Designing a minibinder for an XRE-family helix-turn-helix domain

Our target is the XRE-family HTH domain of a DNA-binding transcriptional regulator from Bacillota.

Target sequence: MTRDEFIAEVNNKLKLVRTEYGLTQDKMAVILGISKKTLVESEKGRRSIGWTEAVALVTIFQSSTILQNSFGGDPVGVVAALAFEDVEVTYPSTMGGRVWWKEIDGLGGYRIQQNIISGHYRLLDAQDHRLISSFHLSEVKDYLDSIS

Starting binder: SREAQLATLKESIIAAKRAIKDAERWIKRLQDENAHDHHHDHDHHEQNKKIIKSLRKDKKKYKAALKVFVAEFRKVSGGELEEELQAVLRSNQ

Computed backbone of the complex, before any changes:
């Protein structure tokens, strides 16, 4: 998944997330930090919200059933994988749940999994702590090599 | 462990089945909305069609994921599905 594909997916779900939460367009615009005009035009398909607003939606509404289903139970993990491509970071805790994951590989208690919906990978330790998320398996494998 | 793997696969099957039903409910809601407002808001009507198309694509992904998890569950379990899981797969609820 690319950033452009992520933005397109979020724009297709914007109205549904608002409807799911029973929010007016006024309140949703305030929550996302955009003008009401921008929200109204985006919901009509005349305009697209960008990367920053899409990240805001996903982060604020990460418990949304719409967004959970769209991003394989790991909407914030998708954002991290897109944002931190080719950047070393430390993940403080496990996110994204345990459903929707396919086992790819295992080494010494470490497990590499791929989300069957979003396509992103995660590396878990033996205690199910997430060590890295990436759309590139090579980045996950390189990280695993660096810590083993 | 094998037992932990089967539990996770069962949860994934239930999640996939639920996601399919959720997508179907949203599609129906948007179709009903377009049927009632057909003459009043063209832009809203066209955006709903785009959203429905996106939800149908999502539903196809969930159905494919469901098949993968059921196949993996059968492989790990030795071919049998639990009675509760069989009921979930047959249910439209």
């Amino acid at each position: 998944m690319t950033r452009d594909e992520f933005i397109a997916e979020v724009n297709n779900k914007l109205k549904l997330v608002r409807t799911e939460y029973g929010l007016t367009q006024d309140k949703m615009a305030v929550i996302l930090g955009i003008s009401k005009k921008t929200l109204v035009e985006s919901e009509k398909g005349r305009r697209s919200i960008g990367w920053t607003e899409a990240v805001a939606l996903v982060t604020i509404f990460q418990s949304s059933t719409i967004l959970q289903n769209s991003f394989g139970g790991d909407p914030v993990g998708v954002v991290a994988a897109l944002a931190f491509e080719d950047v070393e970071v430390t993940y403080p805790s496990t996110m994204g749940g345990r459903v929707w994951w396919k086992e790819i590989d295992g080494l010494g208690g470490y497990r590499i999994q791929q989300n069957i919906i979003s396509g992103h990978y995660r590396l878990l330790d033996a205690q199910d702590h997430r060590l890295i998320s990436s759309f590139h398996l090579s980045e996950v494998k390189d990280y695993l090599d660096s810590i083993s | 462990s094998r037992e932990a793997q089967l539990a996770t696969l069962k949860e994934s099957i239930i999640a996939a089945k639920r996601a399919i039903k959720d997508a179907e409910r949203w599609i129906k809601r948007l179709q009903d909305e377009n049927a009632h407002d057909h003459h009043h808001d063209h832009d809203h009507h066209e955006q709903n069609k785009k959203i429905i198309k996106s939800l149908r694509k999502d539903k196809k992904k969930y159905k494919a994921a469901l098949k993968v998890f059921v196949a993996e569950f059968r492989k790990v379990s030795g071919g049998e599905l639990e009675e509760e899981l069989q009921a979930v797969l047959r249910s439209n609820q």

Every structure and outcome we discuss is a model's prediction, and none comes from an experiment.

Trial 1. We begin with p.Trp26Val + p.Arg29Gln + p.Asp58Gln + p.Tyr62Val, whose predicted effect on binding is strongly unfavorable. We compare each variant with the template, the best design so far, which here is the starting binder. There, Trp26 in helix 1 lies against the target's Leu16, Thr19, Glu20 and Ile66, while Arg29 grazes Thr19. In helix 2, Asp58 forms a salt bridge with the target's Lys13, close to the like-charged Glu9. The binder's Tyr62 hydrogen-bonds to the backbone of target Asn69 and rests on Asn69, Trp100 and Ile117. The variant cannot be placed reliably on the target. Shrinking both aromatics to valine plausibly removes too much surface, but we cannot apportion the blame. We keep the template.

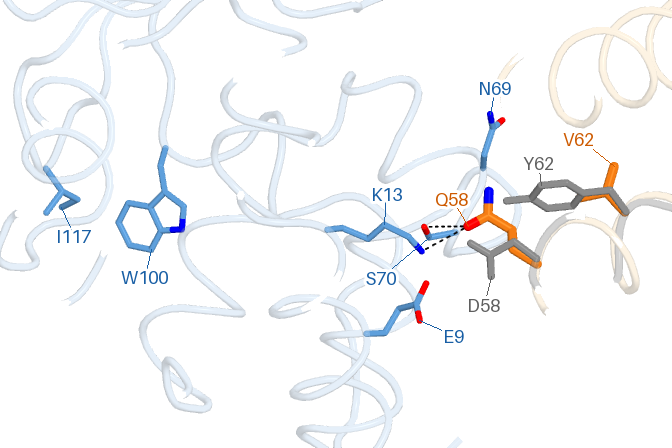
The p.Asp58Gln and p.Tyr62Val sites near target Glu9, Lys13, Asn69, Trp100 and Ile117, with old side chains gray, new ones orange and target residues blue. Here and below, any dashes link polar atoms that lie close in one sampled model; only those that persist from model to model count as bonds in the text.

Trial 2. The computed verdict on p.Asp41Asn + p.Asp43Glu is essentially unchanged binding. Asp41, in a binder loop, only brushes the target's Lys44, and asparagine finds no lasting partner. At position 43, in helix 2, glutamate preserves the salt bridge that aspartate makes with the target's Arg46, suggesting that either acid can serve. The template stays.

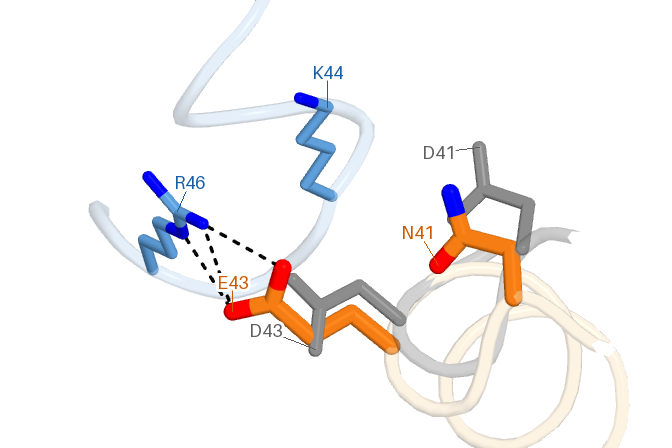
The edits p.Asp41Asn and p.Asp43Glu beside target Lys44 and Arg46.

Trial 3. The p.Ala15Lys variant is predicted to bind much more strongly. In helix 1, Ala15 touches the target's Trp100, whereas lysine reaches Val99, which the binder's Glu11 now meets too. The binder gives up a hydrogen bond from Ser12 to the backbone of target Trp100, and the contact of Ala19 with target Asn69. Lysine's long hydrocarbon stem may suit this loop because it can lie along a nonpolar surface while its charge stays in water. This becomes our template.

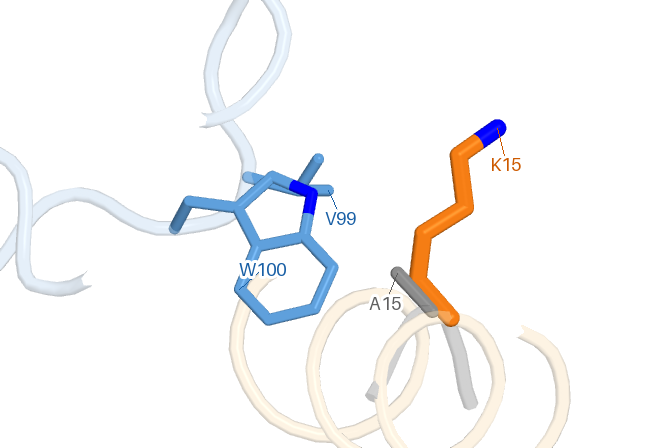
The edit p.Ala15Lys beside target Val99 and Trp100.

Trial 4. Following p.Ile51Asn, modelled binding is reduced. Ile51, in helix 2, sits against the target's Leu16, but asparagine turns to Asn12. Among other shifts, the binder's Gln47 and Ser54 gain hydrogen bonds to target Asn12 and Glu9, respectively, while Val68 leaves target Ile116. The new polar contacts apparently cannot replace a hydrophobic partner for Leu16, and we retain isoleucine.

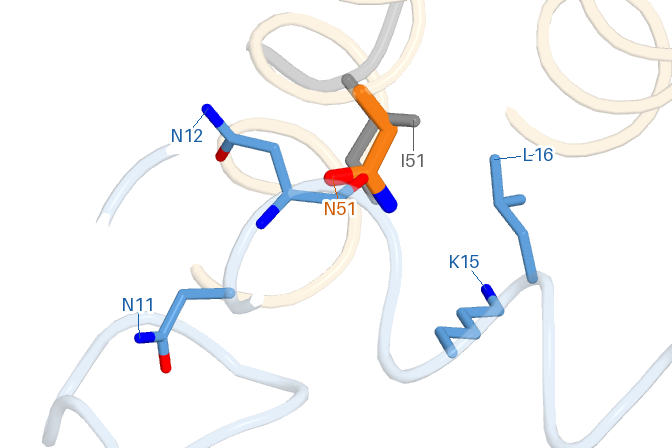
The edit p.Ile51Asn among target Asn11, Asn12, Lys15 and Leu16.

Trial 5. For p.Glu33Gly + p.Tyr62Glu, the predicted effect is highly unfavorable. Glycine removes the salt bridge from helix 1 to the target's Lys15 and may loosen the helix. Glutamate at 62 only skims the target's Asn69, abandoning tyrosine's hydrogen bond and its contacts with Trp100 and Ile117. The binder's Ala16 and Ala19 also lose Trp100. An acid seems a poor cover for this nonpolar patch, though either edit could be responsible. Neither goes forward.

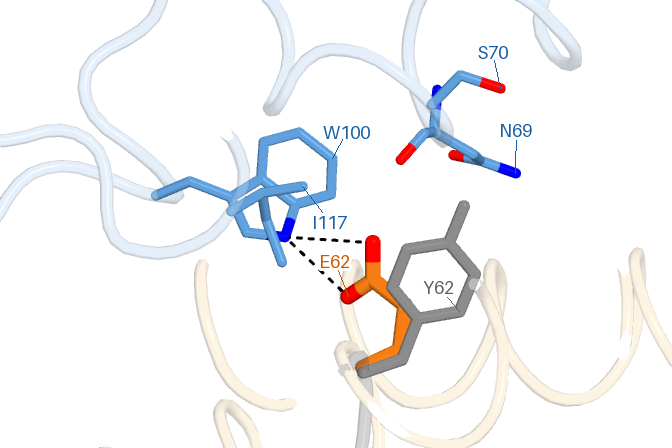
The edit p.Tyr62Glu near target Asn69, Ser70, Trp100 and Ile117.

Trial 6. The model's verdict on p.Lys15Ile is greatly reduced binding. Isoleucine keeps lysine's contact with the target's Val99 and adds Trp100, while the binder's Val68 loses target Ile116. These contacts hardly explain so large a drop. Lysine's reach, charge or greater comfort in a helix may matter more than hydrophobicity here, and we keep it.

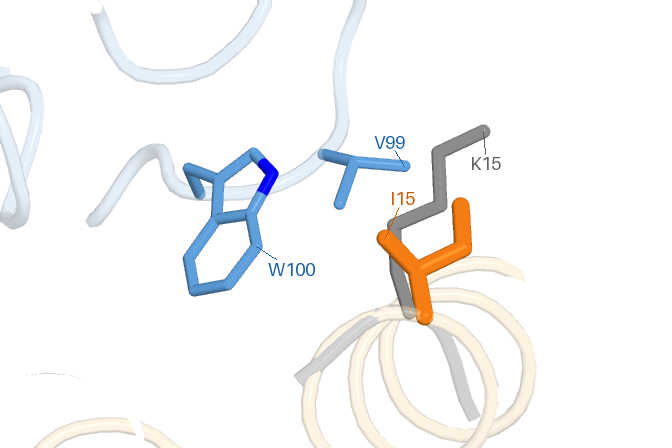
The edit p.Lys15Ile next to target Val99 and Trp100.

Trial 7. The p.Thr8His + p.Leu30Met variant is expected to bind about as strongly as the template. Both helix 1 positions keep their target partners, Arg98 for histidine and Leu16 for methionine, a natural stand-in for leucine. Elsewhere, the binder's Ile51 picks up target Lys15, while Ala65 and Val68 let go of target Ile116. We take neither edit.

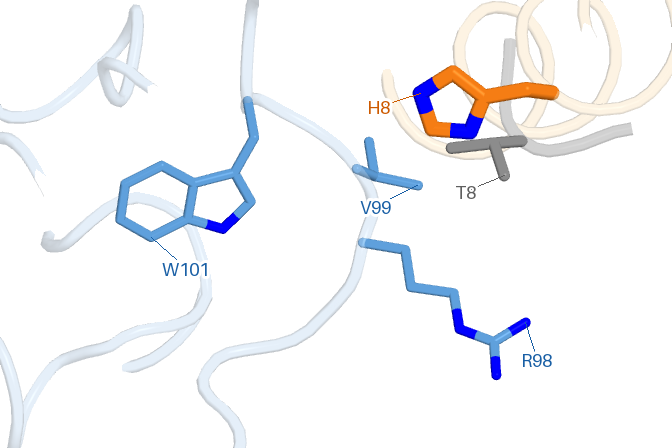
The edit p.Thr8His near target Arg98, Val99 and Trp101.

Trial 8. After p.Gln47Met, predicted binding is enhanced. Glutamine, in helix 2, leans on the target's Lys44 and Gly45, and methionine on Lys44 alone. With no new partner, the benefit may come from a better match between a nonpolar side chain and that lysine's hydrocarbon stem. Met47 joins the template.

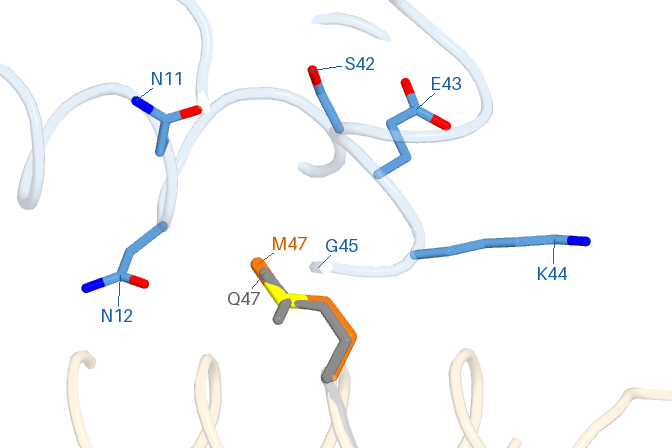
The edit p.Gln47Met among target Asn11, Asn12, Glu43, Lys44 and Gly45.

Trial 9. With p.Ile51Glu, the computed effect on binding is unfavorable. Glutamate retains isoleucine's contacts with the target's Lys15 and Leu16 and adds a salt bridge to Lys15. But the binder's Glu33 loses its bridge to that same lysine, so one pairing simply displaces another. As with asparagine, placing a polar group beside the target's Leu16 seems costly. Ile51 remains.

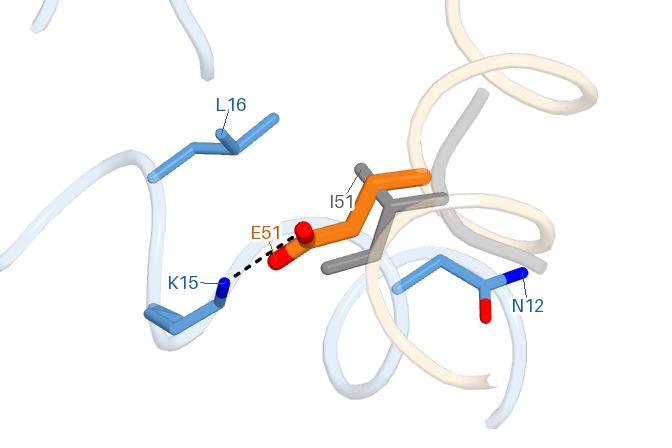
The edit p.Ile51Glu beside target Asn12, Lys15 and Leu16.

Trial 10. The verdict on p.Tyr62Phe is little change in predicted binding. Without the hydroxyl, the hydrogen bond to the backbone of target Asn69 disappears, yet the ring still covers Asn69, Trp100 and Ile117. The binder's Val68 slips off target Ile116. We infer that the ring matters more than the hydrogen bond, and we leave the template as it is.

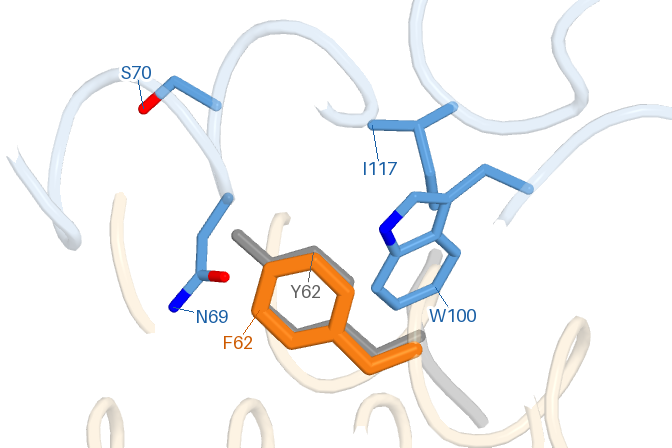
The edit p.Tyr62Phe near target Asn69, Ser70, Trp100 and Ile117.

Trial 11. The p.Ser12Phe + p.Lys15Thr + p.Trp26Tyr + p.Arg29Tyr variant is predicted to bind far less strongly. All these edits lie in helix 1. Phe12 adds the target's Arg98 to serine's contact with Val99, and Tyr29 settles onto target Thr19. Thr15 touches target Val99, whereas lysine in this template rests on Trp100. Tyr26 holds target Leu16 and Ile66 but misses Thr19 and Glu20. The binder's Thr8, Glu11 and Ala19 also lose their contacts with the target loop. Replacing Lys15 and shrinking Trp26 are plausible causes, though neither is isolated here. We discard the set.

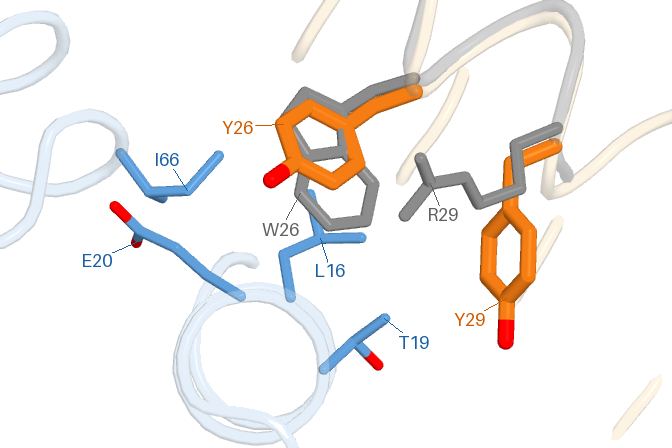
The edits p.Trp26Tyr and p.Arg29Tyr facing target Leu16, Thr19, Glu20 and Ile66.

Trial 12. Following p.Arg18Lys + p.His44Asp + p.Tyr62Phe + p.Lys67Ala, modelled binding is enhanced. Binder positions 18 and 67 have no stable target contact before or after. In helix 2, His44 scarcely reaches the target's Lys15, whereas aspartate forms a salt bridge with the target's Lys44. Phe62 keeps only target Asn69 in this model, and the binder's Lys15 and Val68 lose target Trp100 and Ile116, respectively. Since p.Tyr62Phe alone is about neutral, the new bridge is an attractive explanation, but an untested one. The whole set enters the template.

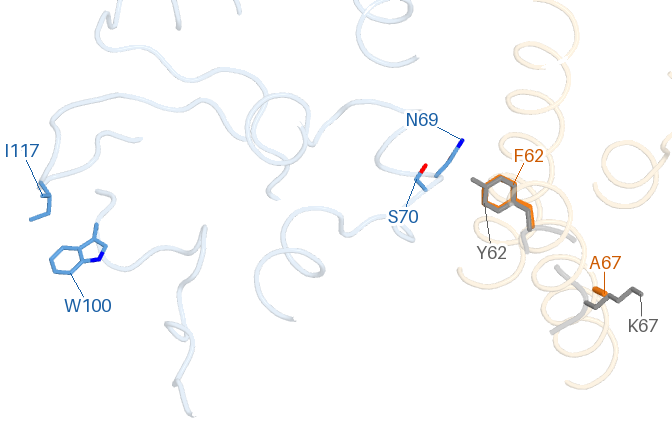
The edits p.Tyr62Phe and p.Lys67Ala, drawn with target Asn69, Ser70, Trp100 and Ile117.

Trial 13. For p.Trp26Tyr + p.Met47Glu + p.Ile51Ala + p.Val88Ile, the expected effect is sharply unfavorable. Tyr26 again misses the target's Thr19 and Glu20. Glu47 still lies against target Lys44, without forming a salt bridge. Ala51 gives up target Lys15 and Leu16 and just brushes Asn12, while position 88, in helix 3, stays clear of the target. The binder's Asn48 loses its hydrogen bond to target Lys15, although others form elsewhere. Thinner packing around Leu16 may explain the result, but no single edit can be blamed. The template stands.

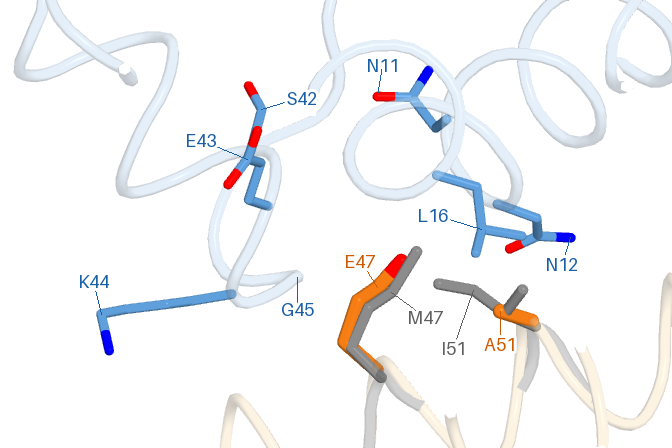
The edits p.Met47Glu and p.Ile51Ala near target Asn12, Leu16 and Lys44, with the old binder laid onto the new pose.

Trial 14. The computed verdict on p.Arg29Phe + p.Glu83Ala is improved binding. Where arginine barely meets the target's Thr19, phenylalanine rests against it, perhaps extending the nonpolar surface beside the binder's Trp26. Position 83, in helix 3, has no lasting target contact with either residue. The ring is the more visible explanation, but we cannot separate the edits, and both go forward.

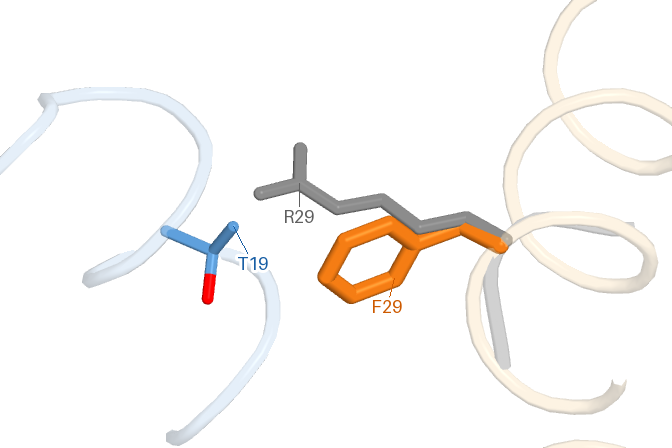
The edit p.Arg29Phe beside target Thr19, with the old binder laid onto the new pose.

Trial 15. The p.Trp26Arg + p.Ser54Thr variant is predicted to bind less strongly. Arginine keeps only the target's Ile66, losing Leu16, Thr19 and Glu20, and the binder's Phe29 comes off Thr19 too. In helix 2, Thr54 stays against the target's Asn12 and hydrogen-bonds to it, whereas serine bonds to Lys13. Losing tryptophan's broad face is the likelier cost, though threonine may contribute. We keep the template.

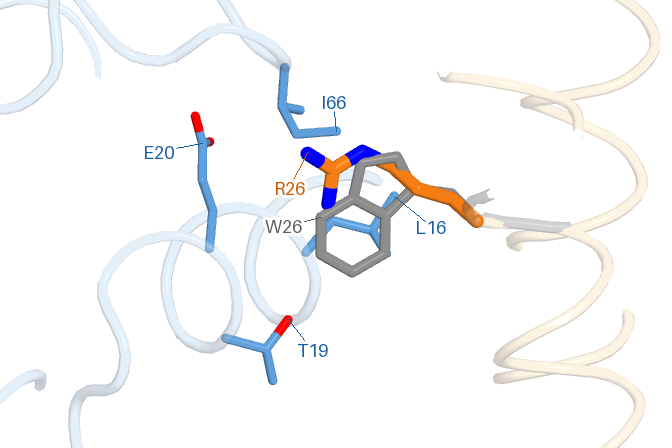
The edit p.Trp26Arg facing target Leu16, Thr19, Glu20 and Ile66.

Our best design is therefore the one from trial 14, carrying p.Ala15Lys + p.Arg18Lys + p.Arg29Phe + p.His44Asp + p.Gln47Met + p.Tyr62Phe + p.Lys67Ala + p.Glu83Ala. It is predicted to bind far better than the starting design, with a confidently modelled interface.

Final binder: SREAQLATLKESIIKAKKAIKDAERWIKFLQDENAHDHHHDHDDHEMNKKIIKSLRKDKKKFKAALAVFVAEFRKVSGGELEAELQAVLRSNQ

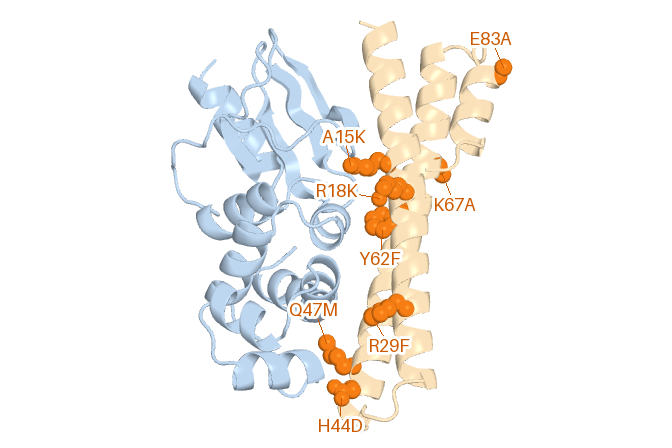
The final complex, with the target pale blue, the binder pale orange and side chains that differ from the start as orange spheres.

So what does this target want? The predictions favor nonpolar cover for two patches. Around the target's Leu16, Thr19 and Ile66, that means a broad Trp26, supported by hydrophobic residues at binder positions 30, 51 and 55, and possibly a ring at 29. Around the target's Val99, Trp100, Ile116 and Ile117, it means a long, flexible Lys15 and an aromatic at 62, either tyrosine or phenylalanine. The binder's Ala16, Ala19, Ala65 and Phe69 complete this patch, though no trial varies them.

The predictions also favor methionine at 47, against the target's Lys44, and the best design answers the target's positive charges with acids. The binder's Glu11 pairs with Arg98, Glu33 with Lys15 and Asp58 with Lys13, while Asp41, Asp43 and Asp44 engage Lys44 and Arg46.

Finally, the predictions argue against polar residues at binder position 51 and isoleucine at 15. With less certainty, because those edits come in groups, they discourage replacing Trp26 or removing the ring at 62. An extra hydrogen bond or salt bridge seems a poor trade when it disturbs the nonpolar cover.